# Recognition of a DUF4440 protein by a helical minibinder

The starting design is an 87-residue minibinder directed at a DUF4440 domain-containing protein from Alphaproteobacteria. All structures and binding outcomes described here come from computation, not measurement.

Target: MERVDPASPLGRELLAFEEARKAALIAADIEMLDRILADDLQHIHSSGQLHGKADFIAHVQRMGGFLSIERGEILLHSDGQTALIVGPTINRVRRIETGEIATLEGMGTVVAIRGPAGWQVLLSQITLARRAS

Starting design: NFRGRRLTEAELEDIVMAHDRRLHRAVDELYENPRMRGLSEAQQRAILRRILQRKDREFLREFLRESGSRENARRLERAMRRLPPGF

The predicted pose of the binder on its target:
Amino acid sequence: MERVDPASPLGRELLAFEEARKAALIAADIEMLDRILADDLQHIHSSGQLHGKADFIAHVQRMGGFLSIERGEILLHSDGQTALIVGPTINRVRRIETGEIATLEGMGTVVAIRGPAGWQVLLSQITLARRAS
Amino acid sequence: NFRGRRLTEAELEDIVMAHDRRLHRAVDELYENPRMRGLSEAQQRAILRRILQRKDREFLREFLRESGSRENARRLERAMRRLPPGF
Repeated sequence: MERVDPASPLGRELLAFEEARKAALIAADIEMLDRILADDLQHIHSSGQLHGKADFIAHVQRMGGFLSIERGEILLHSDGQTALIVGPTINRVRRIETGEIATLEGMGTVVAIRGPAGWQVLLSQITLARRAS
Repeated sequence: NFRGRRLTEAELEDIVMAHDRRLHRAVDELYENPRMRGLSEAQQRAILRRILQRKDREFLREFLRESGSRENARRLERAMRRLPPGF
């Protein structure tokens, strides 16, 4: 695994993939999610709950997608077949039970694998920032 | 009035996050129920909202009963509204 320059061809490709991931989650684009999420996806929610691909897509569908996903500076590492996309994230969502907006802020981690049709998410998680302790 | 130990903010947050995990598992189980089939999206969302609200109320009631602390229960309820849901 080597650090990837974001301005390199591979860096631009990975950043474009990250933008596509964000857009699909915001739009709750189920067809795109089916294509860009690996069949053996592991998604770890901020609460610690683990979802596979089908459960995670159903979750996104039920919540109606994210209101926004804002990434800070992203660090990229790759060997050409696997990529680490790591950096700050601020995710805003609508609570189902109240309709109120909630903000999740922390470090977002995406592990992607290169498939025949392009990159796919193998693992995604958010580690919520702060709470001293 | 109950004389319980004042929980730290970290302890309250841990309790809220554990409850959130249980809520999300319950939602997954609800949507696996065949009785949800044939309902419109609006009907499914209404059922979901009712279940989440009921489970929050039951959680707070149980917490109050077990801890006996109205102060910690009020603080827990505020934390539930402030902290992010499971993503």

The binder's helix 1 runs past target S47, Q49 and R62, while helix 3 rests against target I96 and E97. Helix 4 leads into a C-terminal loop that lies on a largely hydrophobic surface including target V93, L104, I126 and L128. Each mutant is made from, and compared with, the incumbent, the best design so far.

## 1. D28M and L52H

On helix 1, D28 hydrogen-bonds to target Q49 and H51 and forms a salt bridge with target R62, despite lying near target D55. On helix 3, L52 rests against target I96 and E97.

Once these swaps are introduced, predicted binding becomes much weaker. No reliable pose emerges. Losing the aspartate's polar network may be responsible, as may placing a polar ring against target I96.

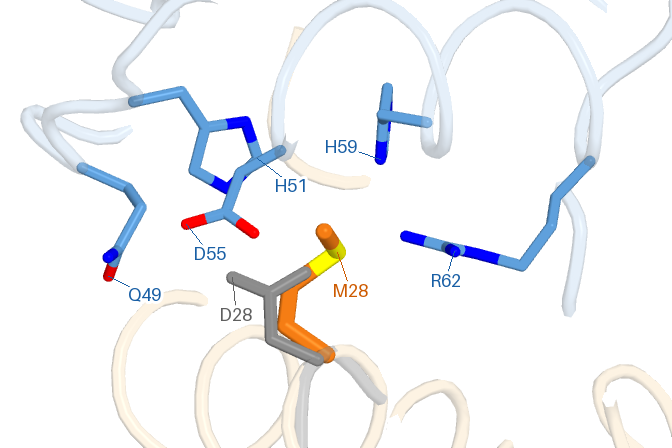
D28M beside target Q49, H51, D55, H59 and R62, with the old side chain gray, the new one orange and target residues blue. The close-ups each come from a single predicted structure, whose polar contacts are dashed; some don't hold up in repeat predictions, and the text doesn't count them.

## 2. R21H and Y31Q

In helix 1, R21 lies along target S47, G48 and Q49 and hydrogen-bonds to the S47 backbone, while Y31 leans on target R62.

The pair is predicted to be affinity-reducing. The mutant's placement is uncertain. Histidine's shorter reach or the loss of the tyrosine ring could each contribute.

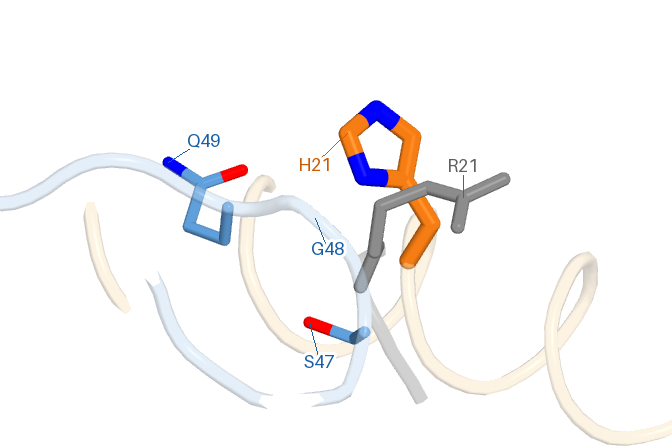
R21H beside target S47, G48 and Q49.

## 3. P85A

P85, in the terminal loop, sits against target V93.

With P85A, the binder is expected to hold the target about as firmly. Alanine only grazes target R95, and binder R81 loses its backbone hydrogen bond to that residue. Neither this bond nor the proline ring appears essential.

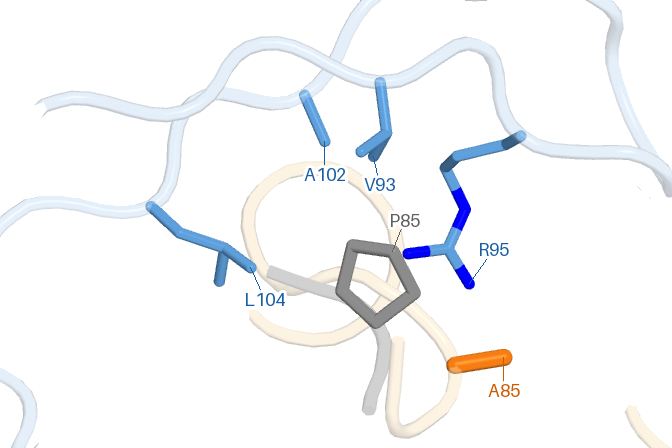
P85A among target V93, R95, A102 and L104.

## 4. V27D and R82Q

V27 on helix 1 touches target R62. R82 on helix 4 lies against target R131, although both are positively charged.

The prediction reads as a large loss for binding, with no dependable pose. Removing a like-charge pairing and offering target R62 an acid look favorable on paper, so lost packing may outweigh simple charge matching.

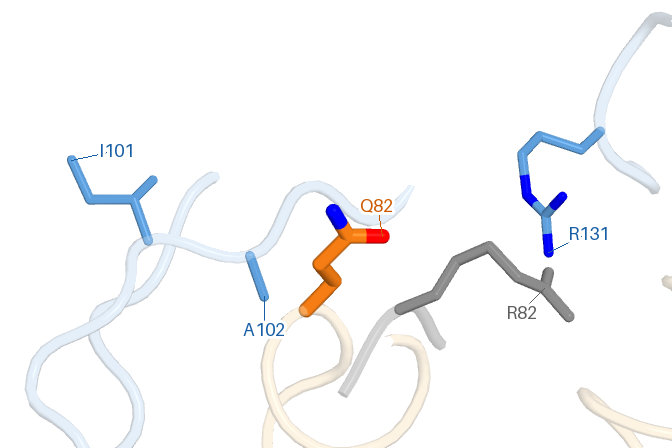
R82Q near target I101, A102 and R131.

## 5. R21Q and Y31F

R21 supplies helix 1's hydrogen bond to the target S47 backbone, and Y31 meets target R62.

Swapping in glutamine and phenylalanine leaves a roughly equal binder in the model. Q21 merely brushes target S47 through Q49, while F31 keeps its contact. Binder E13 loses its salt bridge to target R131, but binder E41, R49 and F87 gain contacts with target Q61, I96 and H59, respectively. R21 thus seems replaceable, and the retained ring may distinguish this mutant from mutant 2.

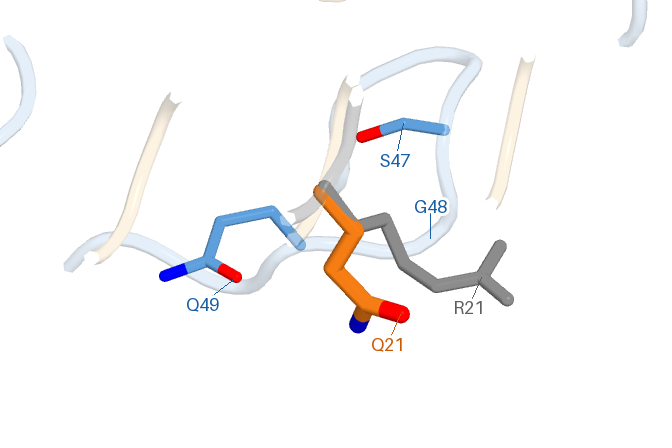
R21Q beside target S47, G48 and Q49.

## 6. R45D

R45 on helix 3 hydrogen-bonds to the backbone of target R62.

Once R45D is introduced, the design becomes a weaker predicted binder, without a well-defined pose. Aspartate is short and cannot donate a hydrogen bond to a backbone carbonyl, which probably costs the helix an anchor.

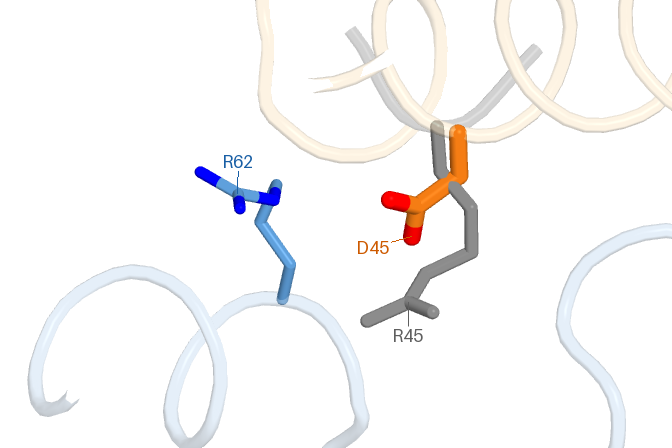
R45D beside target R62.

## 7. R25Q

R25 on helix 1 makes only glancing contact with target Q49.

The swap is computed to be affinity-neutral. Glutamine is equally peripheral, and binder F87 picks up a contact with target H59. Position 25 probably contributes little.

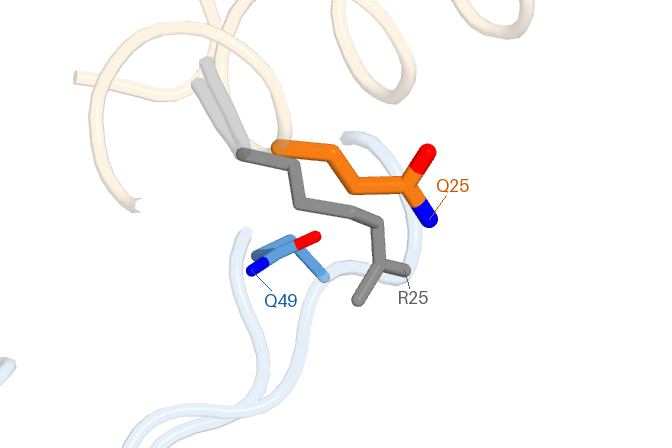
R25Q near target Q49.

## 8. R82P

Here R82, the helix 4 neighbor of target R131, changes alone.

With R82P, the binder is predicted to hold the target far less firmly. It finds no convincing pose. Proline removes the long side chain and the backbone NH, and may distort the helix where it launches the terminal loop.

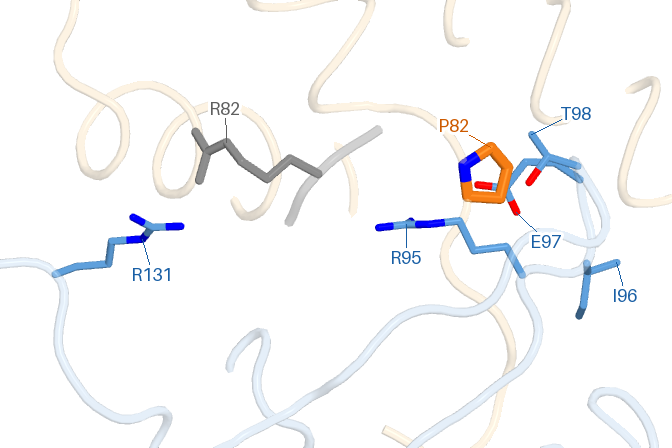
R82P laid onto the incumbent's pose, with target R95, I96, E97, T98 and R131.

## 9. D28E and P84I

D28 bonds with target Q49, H51 and R62, while loop residue P84 rests on target L104 and L128.

Together the swaps amount to a heavy loss in predicted binding, and the complex is poorly defined. Charge and hydrophobicity are preserved, so geometry is the likely cause: glutamate may overreach, or the loop may need proline's rigidity.

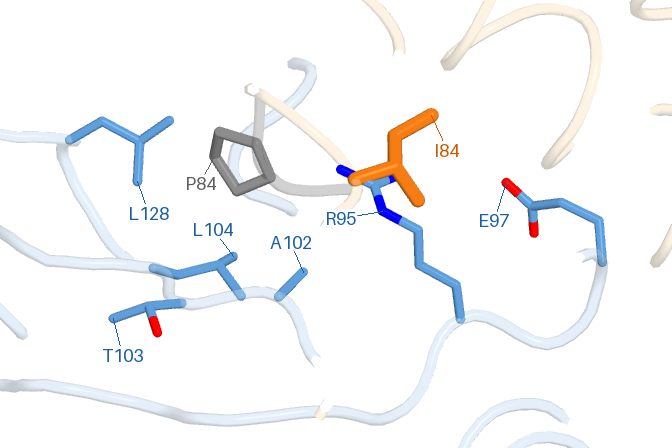
P84I laid onto the incumbent's pose, with target R95, E97, A102, T103, L104 and L128.

## 10. Y31F and R49Q

Y31 contacts target R62, and R49 on helix 3 lies against target E97.

Swapping in this pair is expected to leave binding about as good. F31 retains its contact, and the new glutamine touches target I96 and E97. Binder L48 gains target R62, while helix 1 sheds contacts with target S47, G48 and R131. The tyrosine hydroxyl again looks dispensable.

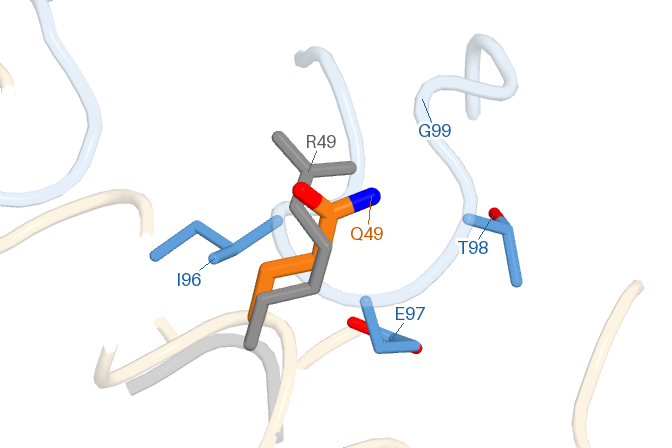
R49Q beside target I96, E97, T98 and G99.

## 11. R82Y

R82, lying against target R131, now gives way to an aromatic residue.

Once R82Y is introduced, modelled binding becomes much weaker, with no trustworthy pose. Because tyrosine fares like proline, helix disruption alone is an unlikely explanation. Arginine itself seems to matter, though its contacts do not reveal why.

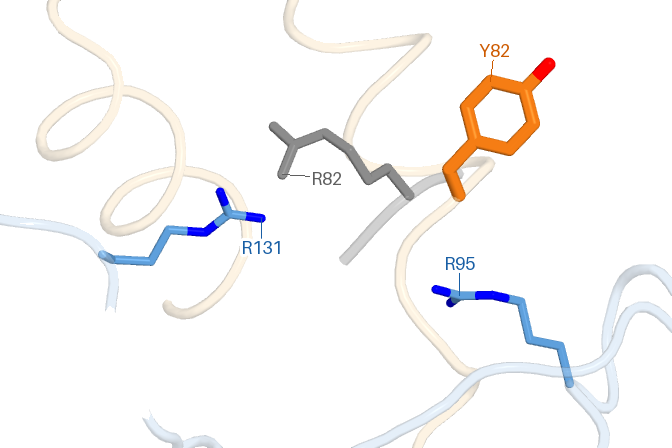
R82Y laid onto the incumbent's pose, with target R95 and R131.

## 12. R49F and F87S

R49 touches target E97. The terminal F87 nestles against target H43, F66 and I126, and its backbone hydrogen-bonds to target H43 and H45.

The computed effect is strongly affinity-reducing, and placement is unreliable. Serine probably cannot fill the phenylalanine's hydrophobic site, although R49F may share the blame.

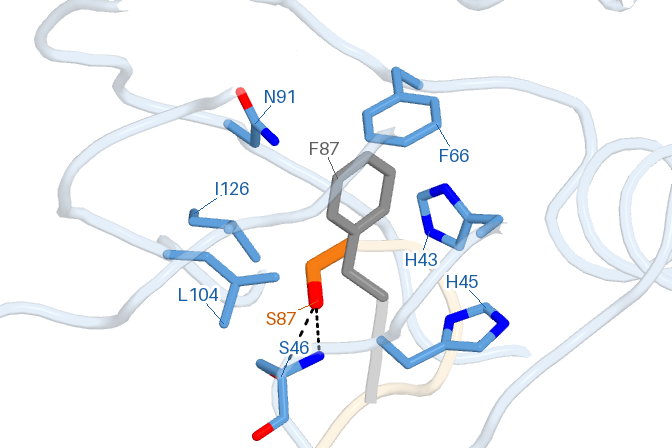
F87S among target H43, H45, S46, F66, N91, L104 and I126.

## 13. R81Y and F87Q

R81 on helix 4 hydrogen-bonds through its backbone to target R95, while F87 occupies the site beside target F66.

With these swaps, the predicted hold is far less firm, and no clear pose results. A polar residue at position 87 is again a suspect, but its effect is not isolated.

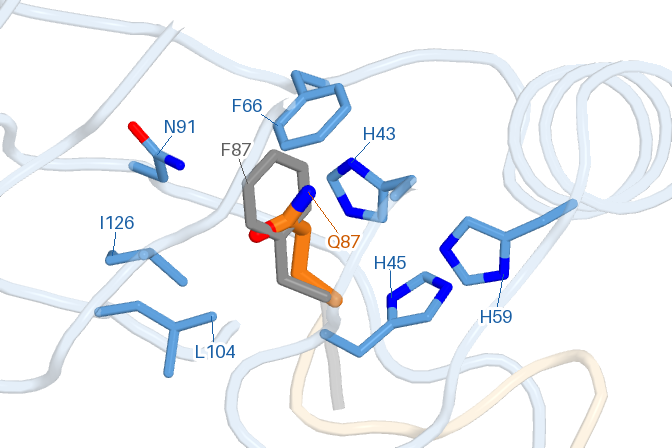
F87Q among target H43, H45, H59, F66, N91, L104 and I126.

## 14. D20N and P85F

D20 on helix 1 rests against target S47, and P85 against target V93.

The pair represents a large predicted gain for binding, and this mutant becomes the incumbent. N20 only skims target S47, while F85 reaches a different partner, target M63. Binder E13 and D56 gain salt bridges to target R130 and R95, respectively, and binder E9 meets target R131. Binder D28 gives up its hydrogen bonds, and V27 leaves target R62.

An aromatic ring suits methionine's polarizable side chain and may reseat the loop. Removing the charge at position 20 may also help, so neither swap earns sole credit.

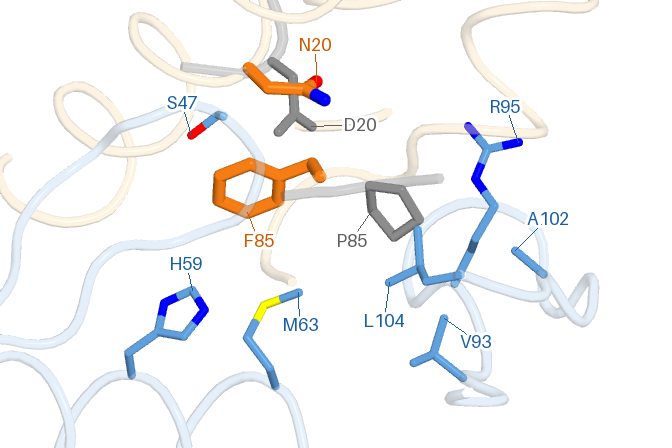
P85F and D20N with target S47, H59, M63, V93, R95, A102 and L104.

## 15. H24F

In the new incumbent, H24 on helix 1 lies against target H45 and Q49.

Swapping in phenylalanine yields a stronger predicted binder, and H24F is carried forward with D20N and P85F. F24 keeps those neighbors and adds target H51 and H59, although binder E9 leaves target R131. A nonpolar ring plausibly fills this histidine-lined patch better, at a lower desolvation cost.

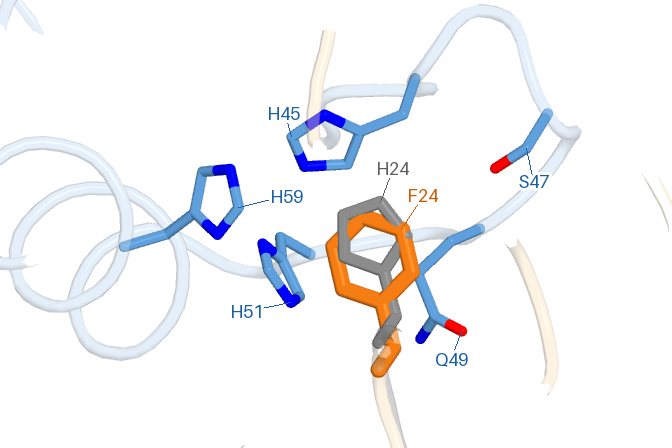
H24F among target H45, S47, Q49, H51 and H59.

## 16. L83Y and F87V

Loop residue L83 lightly touches target L104 and L128. F87 now sits against target F66, V93 and L104, with a backbone hydrogen bond to target S46.

Once both swaps are introduced, predicted binding weakens. Y83 settles on target L128, and V87 keeps the other partners but misses target F66. Binder F85 moves from target M63 to H59, and binder P84 loses target V93. The smaller valine may underfill its site, or the tyrosine may displace the loop.

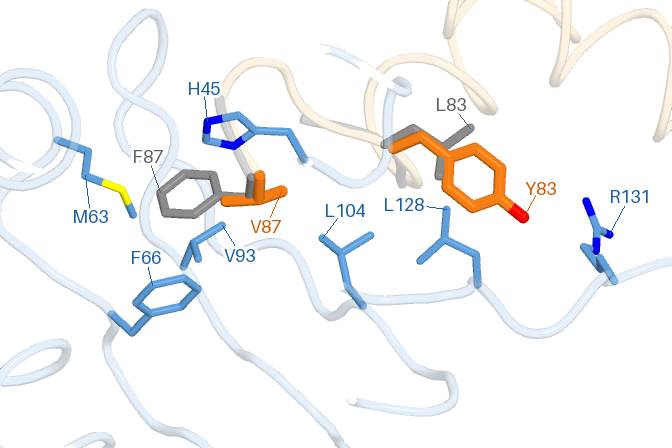
F87V and L83Y with target H45, M63, F66, V93, L104, L128 and R131.

## 17. E13I and E41R

E13 on helix 1 forms a salt bridge with target R130, while E41 on helix 3 scarcely reaches target Q61.

The combination is predicted to be sharply affinity-reducing, leaving the pose unresolved. Isoleucine cannot keep the salt bridge, and the added positive charge may be unwelcome on an arginine-rich target surface.

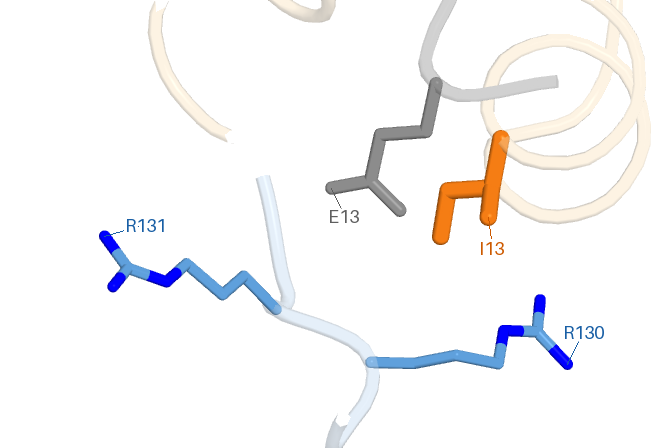
E13I beside target R130 and R131.

## 18. Q53R

Q53 on helix 3 lies against target E97 and hydrogen-bonds to its backbone.

With Q53R, the modelled hold is about as firm, and the incumbent stays. Arginine reproduces these contacts, and binder E9 regains target R131. No salt bridge to target E97 appears, suggesting that hydrogen bonding matters more here than charge.

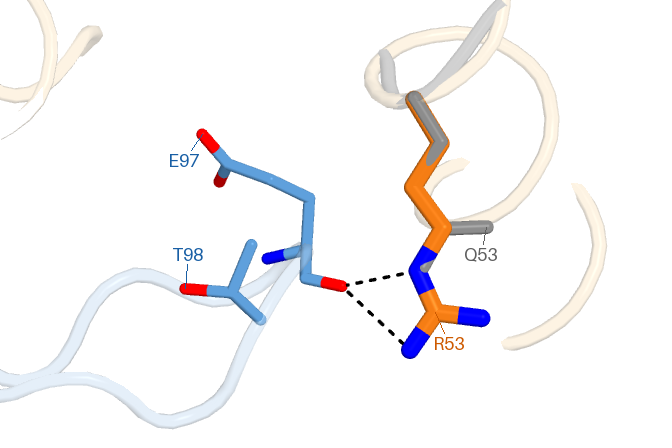
Q53R beside target E97 and T98.

## 19. D14L and L48Y

D14 on helix 1 forms a salt bridge with target R130, and L48 on helix 3 touches target I96.

The result is a large computed loss for binding. L14 has no stable partner, and binder M17 loses target S46. Y48 spreads across target R62, M63 and I96, and binder R81 gains a salt bridge to target E100. The lost charge pair may outweigh these additions, or tyrosine may crowd the interface.

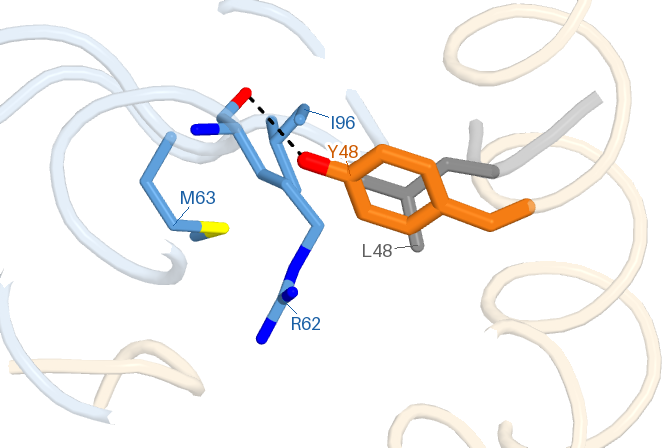
L48Y among target R62, M63 and I96.

## The final design and what the target wants

The best design is mutant 15, carrying D20N, H24F and P85F. It is predicted to bind far better than the starting design, with a confidently modelled interface.

Final design: NFRGRRLTEAELEDIVMAHNRRLFRAVDELYENPRMRGLSEAQQRAILRRILQRKDREFLREFLRESGSRENARRLERAMRRLPFGF

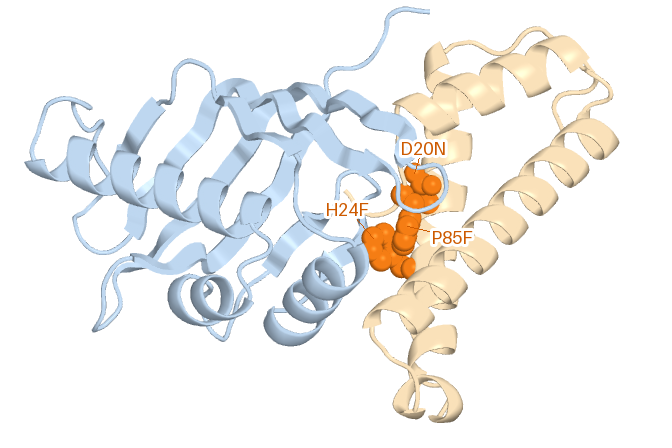
The final complex, with the target pale blue, the binder pale orange and side chains that differ from the start as orange spheres.

The predictions favor aromatic binder residues at the heart of the interface: F24 among target H45, H51 and H59, F85 against target M63, and F87 against target F66, V93 and L104. Only F24's benefit is isolated, and F85 is supported in combination with N20. Around this core, they favor keeping the binder's acidic E13 and D14 near target R130, R45 bonded to the target R62 backbone, leucines 48 and 52 against target I96, and R82 and P84 leading into the terminal contacts.

Glutamine appears tolerated at binder positions 21, 25 and 49, as do phenylalanine at 31 and arginine at 53. The clearest changes to avoid are aspartate at 45 and proline or tyrosine at 82. Paired swaps also argue against a small or polar residue at 87 and against removing the acids that face target R130.